Designing a minibinder against ketohydroxyglutarate aldolase

The target is ketohydroxyglutarate aldolase from Actinomycetes.

Target sequence: MDQNIMVTVEDAHQERIKAVADQLRAAGMRVRQVLPTIGVITGTVPESHRDAIDNVGGVARVEEQEAPRVPPPDAEIQ

Starting binder sequence: GEELRVRFLRLRVRDIDSNMKLFAEALRKAATKEPPTFRAEKLNTTIMVVLRGDYLDFYVYSRGLSAEESLEVFDEVMSEVVDKIKKLLQ

Predicted starting complex, target first:
Amino acid sequence: MDQNIMVTVEDAHQERIKAVADQLRAAGMRVRQVLPTIGVITGTVPESHRDAIDNVGGVARVEEQEAPRVPPPDAEIQ
Amino acid sequence: GEELRVRFLRLRVRDIDSNMKLFAEALRKAATKEPPTFRAEKLNTTIMVVLRGDYLDFYVYSRGLSAEESLEVFDEVMSEVVDKIKKLLQ
């Protein structure tokens, strides 16, 4: 079962975060996006490889991500 | 007309990059209403960032861009904002 995950990278800058993304790919993650300023890498990983993701250097947190269900803040105008 | 798309990200402040922690602190100090909210526009993309307790909630609204393109615009906007904050703190 593939999980959609969001990986938070500490001390992320353009070159550092690219190296972390490469290591995540080697650990089994299919990287979808690399967002260097906010320090986030998104993608999917087989459930069997989730623990390997936690062991990648530079990873601060790994969260399972669901489809957005929160309405925009200005969508409710009364 | 082009369809409006909305993307949402929620990041925990304690886990985010140091540059984004700097942004969160600046937002908290500059805010005139609760919850502290930042809004910016670039190209066909509107970005709203809301500080709610221990979380930064990012809303990215775009027309005519893919999901990937809109998040790249968002990341670029945040880079520019962080650079400005760093200059103000010198």

All structures and outcomes here are computed predictions, and none has been checked by experiment.

1. D17W changes a binder loop aspartate that hydrogen bonds to the backbone of target Ala12. Judged against the parent, meaning the best design so far, it confers no predicted change in binding and is set aside. Trp17 bonds instead to the backbone of target Val9 and lies against Val9, Glu10, Asp11, Ile17, Pro36 and Gly39. The broader contact may only repay what the aspartate provided.

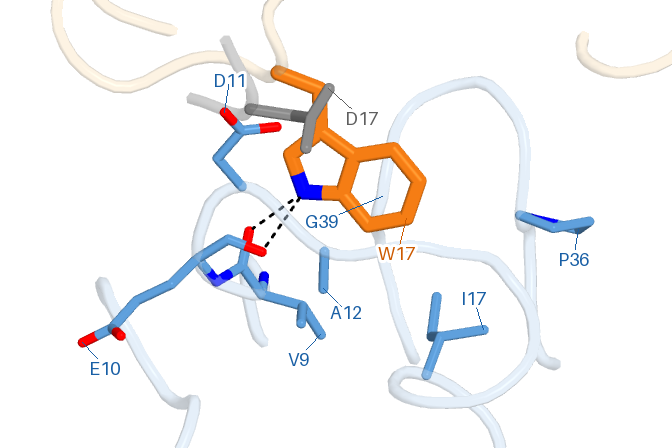
D17W near target Val9, Asp11, Ala12 and Pro36, with the old side chain gray, the new one orange and target residues blue. Each close-up shows one of several predicted models, with close polar atoms joined by dashes; only those that persist from model to model count as bonds in the text.

2. D17Y replaces the same aspartate, the partner of target Ala12, with a smaller aromatic residue. When it is introduced, predicted binding holds steady, and the parent stays. Tyr17 meets target Gln14, Pro36 and Gly39, and the binder shifts. Its Ser18 backbone gains a hydrogen bond to target Asp11, while Leu11 leaves target Met6 and Asp15 loses its salt bridge to target Arg61. Gains and losses plausibly cancel.

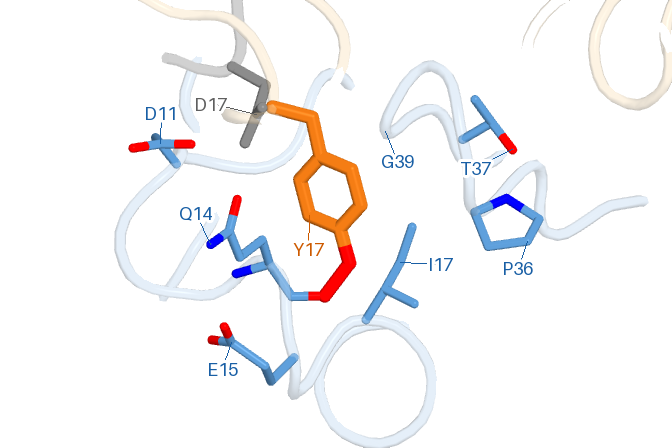
D17Y with target Asp11, Gln14, Pro36 and Gly39.

3. D17P puts a rigid ring in place of that aspartate and its bond to target Ala12. This variant's modelled binding is on par with the parent's, so it is not kept. Pro17 touches target Ala12, Ile38 and Gly39. Binder Asp15 gains contact with target Ala60, and binder Leu11 loses target Met6. Extra packing alone seems to earn little at this position.

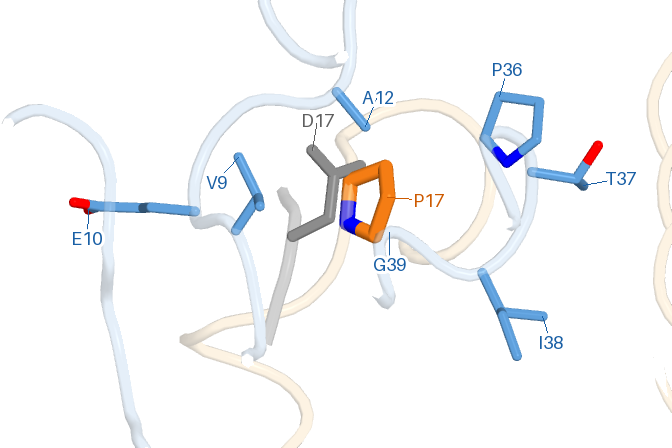
D17P with target Ala12, Ile38 and Gly39.

4. E68L alters the binder's second helix, where Glu68 rests against target Gln33 and hydrogen bonds to it through the backbone. The variant is predicted to perform like the parent, which is retained. Leu68 keeps both interactions and also reaches target Arg32. A backbone bond needs no particular side chain, which may explain the tolerance.

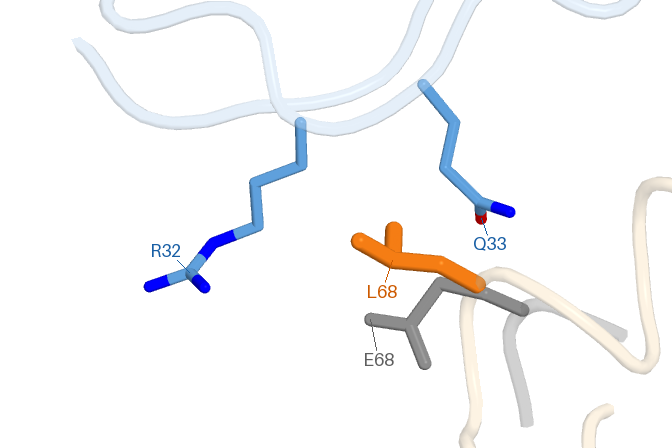
E68L with target Arg32 and Gln33.

5. E72L, one turn along that helix, replaces a glutamate that only grazes target Gln33 and Leu35. Against the parent, it confers no change in computed binding and is dropped. Leu72 is just as peripheral, so it probably buries too little surface to matter.

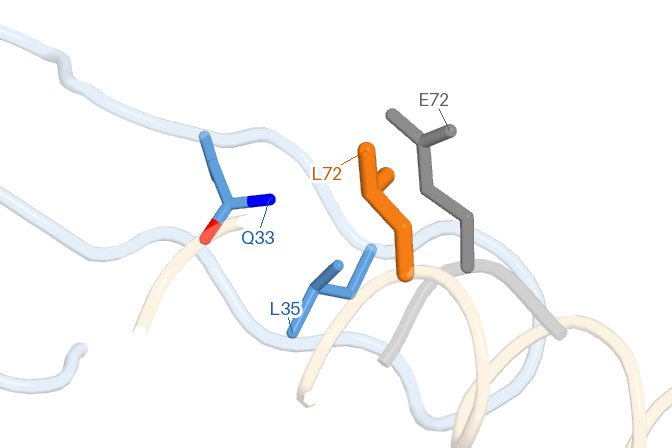
E72L with target Gln33 and Leu35.

6. R7V lies in the binder's first strand, where Arg7 has no lasting contact with the target. When it is introduced, predicted binding improves, and the variant becomes the parent. Val7 does not engage the target either, although binder Asp17 now touches target Asp11. The contacts offer no clear explanation. Valine favors strands and might stabilize the binder's fold.

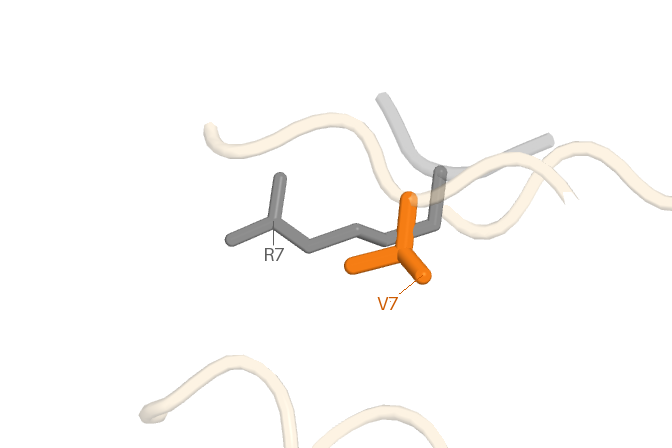
R7V, with no target residue near enough to draw.

7. R10S shortens an arginine in the same strand that brushes target Met6 and Glu63. This variant's predicted binding is weaker than the parent's, so Arg10 stays. Ser10 makes no persistent contact, and elsewhere binder Asp17 loses target Asp11 and binder Met78 loses target Ile38. The arginine may support the interface indirectly, or through a loose attraction to target Glu63.

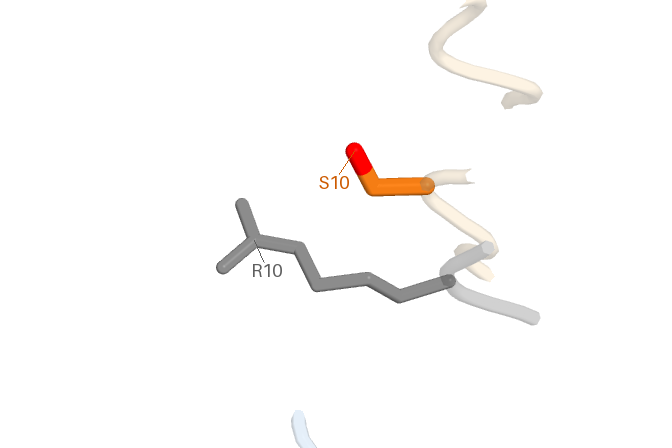
R10S, with no target residue within drawing range.

8. D15S changes the binder loop aspartate that contacts target Ala60 and forms a salt bridge with Arg61. The variant is predicted to underperform the parent and is discarded. Ser15 only skims target Thr8, Val9, Glu10 and Ala60. Binder Tyr61 gains target Pro72, but binder Asp17 loses target Asp11. The likely cost is a lost charge pair with too little to replace it.

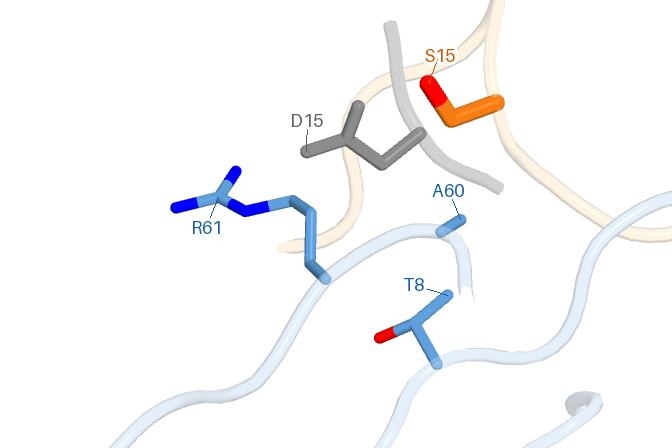
D15S with target Thr8, Ala60 and Arg61.

9. F74W enlarges a residue of the binder's second helix that sits against target Ile38. When it enters the parent, computed binding declines, and it is not carried forward. Trp74 still meets Ile38, but the binder moves, bringing its Asp75 against that isoleucine and taking its Asp17 off target Asp11. The indole may be too bulky for the original fit.

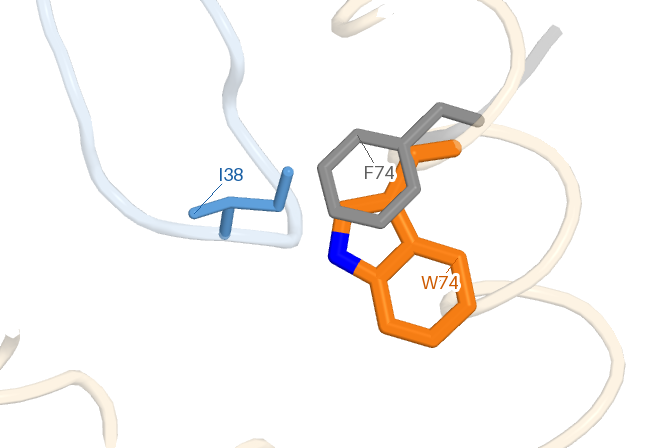
F74W with target Ile38.

10. S79V replaces a small polar residue on the same helix, in contact with target Thr37. Judged against the parent, it confers diminished predicted binding, so Ser79 remains. Val79 keeps the contact, but binder Asp17 loses its hydrogen bond to the backbone of target Ala12. A branched side chain, less suited to a helix, may disturb how the binder sits.

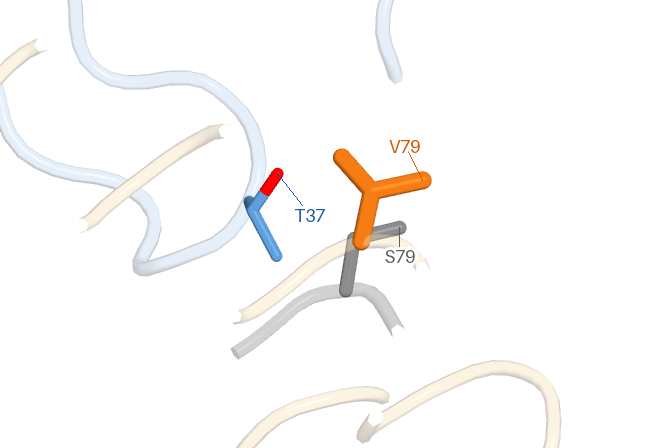
S79V with target Thr37.

11. D75L also falls in the second helix. Binder Asp75 lies against target Leu35 and Thr37, and hydrogen bonds to the Thr37 side chain and the backbone of Thr37 and Ile38. This variant's predicted binding is far weaker than the parent's, and it is rejected. No reliable bound arrangement emerges, so new contacts cannot be described. Leucine's side chain cannot hydrogen bond, which suggests that the carboxylate anchors this target loop.

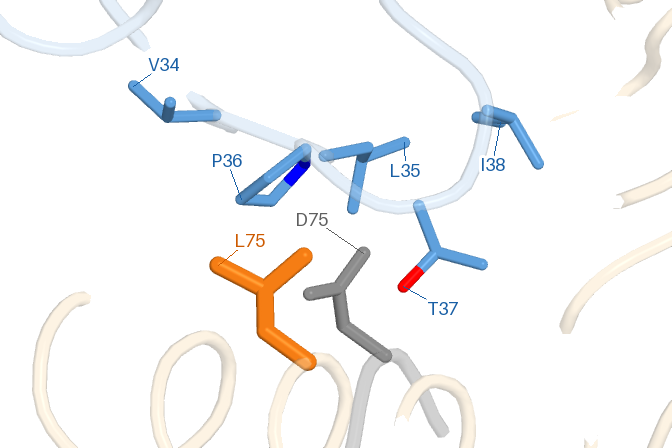
D75L with target Leu35, Pro36, Thr37 and Ile38.

12. R14K exchanges a binder loop arginine that has no stable target partner. The variant is expected to perform like the parent and is set aside. Lys14 finds no partner either, and keeping the positive charge probably leaves its surroundings much the same.

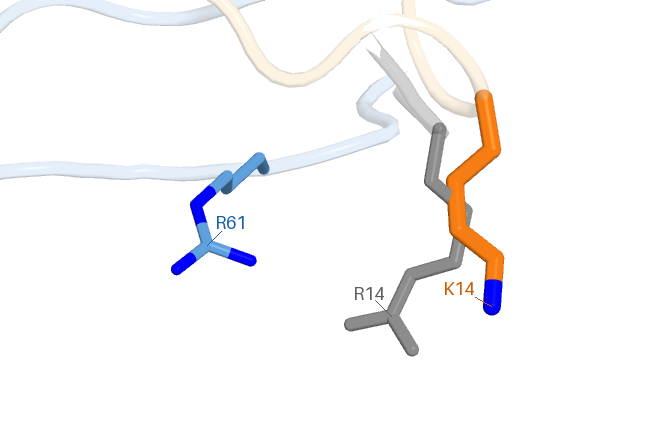
R14K with target Arg61.

13. D15W returns to the binder aspartate that touches target Ala60 and pairs with Arg61. Compared with the parent, it confers no change in predicted binding, and Asp15 stays. Trp15 has no consistent contact, and the binder repositions. Its Asp17 loses target Asp11 and Ala12, but its Leu11 meets target Gln65, Val13 meets target Ile38, and Asn19 bonds to the target Ala12 backbone. Binder Arg12 also moves away from the like charge of target Arg61. These changes may offset the lost salt bridge in a way that serine did not allow.

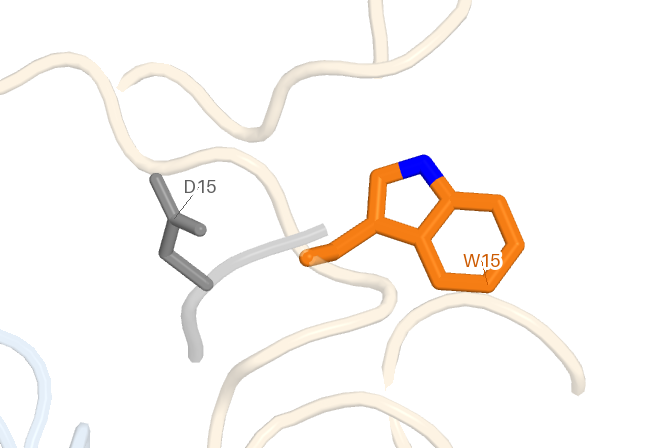
D15W, with the old binder laid onto the new pose and no target residue near enough to draw.

14. F74L puts a smaller, aliphatic side chain where binder Phe74 meets target Ile38. When it is introduced, modelled binding improves, and it joins R7V in the parent. Leu74 touches the same isoleucine, so the contacts alone do not explain the gain. Taken with the tryptophan result, it suggests that this spot suits a compact hydrophobic group.

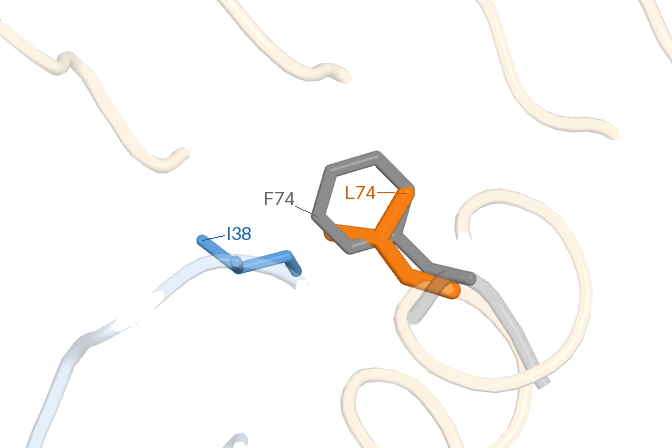
F74L with target Ile38.

15. D17N removes the charge from binder Asp17, which in the current parent rests against target Asp11. This variant's predicted binding is stronger than the parent's, and it becomes the new parent. Asn17 contacts target Asp11 and Gln14, and hydrogen bonds to Gln14 and the backbone of Thr37 and Ile38. Tryptophan, tyrosine and proline also removed the charge without benefit, though in an earlier parent. The gain therefore probably owes more to the small amide's hydrogen bonds than to neutrality alone.

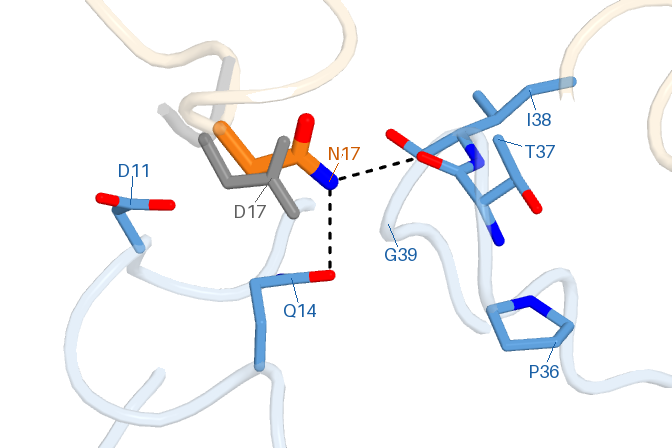
D17N with target Asp11, Gln14, Thr37 and Ile38.

16. R12N changes an arginine in the binder's first strand that lies against target Arg61, positive charge beside positive charge. The variant is predicted to perform like the parent and is not adopted. Asn12 still touches Arg61, while binder Leu11 gains target Ile38 and binder Phe8 loses target Arg69. The repulsion may be mild, or its relief may be offset by the other changes.

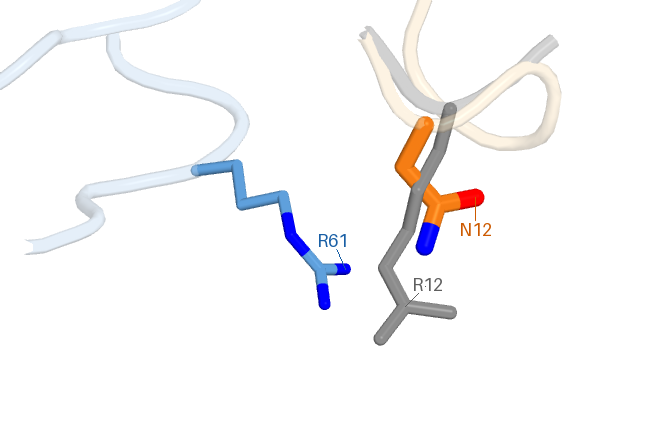
R12N with target Arg61.

The best design overall is R7V+F74L+D17N. It is predicted to bind far better than the starting design, with a confidently modelled interface.

Final binder sequence: GEELRVVFLRLRVRDINSNMKLFAEALRKAATKEPPTFRAEKLNTTIMVVLRGDYLDFYVYSRGLSAEESLEVLDEVMSEVVDKIKKLLQ

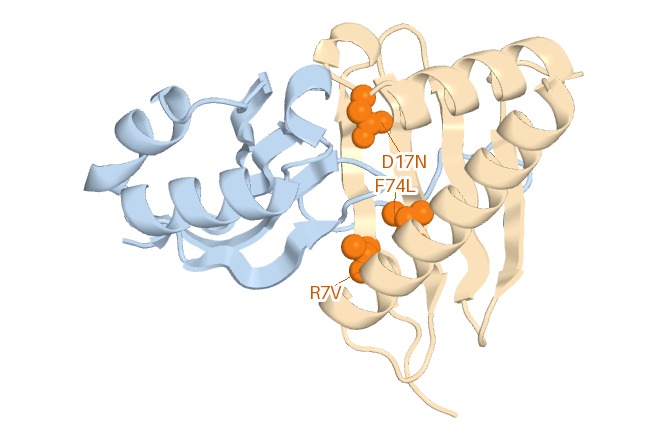
The whole final complex, with the target pale blue, the binder pale orange and the side chains of R7V+F74L+D17N as orange spheres.

The predictions favor a binder that grips the target loop at Thr37 and Ile38 with both hydrogen bonds and close packing. On the binder, that means aspartate at 75 and asparagine at 17 to bond to the loop's backbone, with Asn17 also reaching target Gln14. Around them, the models prefer a compact leucine at binder position 74 and a small serine at 79, while binder Met20 and Met78 add contacts that no step varied. Binder Asp15 supplies a salt bridge to target Arg61, although a shifted pose may compensate for its loss. In the first strand, valine at 7 and arginine at 10 are favored despite little direct contact.

The predictions argue most strongly against replacing binder Asp75 with a hydrophobic residue such as leucine. They also disfavor extra bulk at 74, valine at 79 and serine at 10 or 15. Aromatic rings at 17 and leucines at 68 or 72 bring no expected gain, so this target appears to reward well-placed polar groups and a snug fit more than added hydrophobic surface.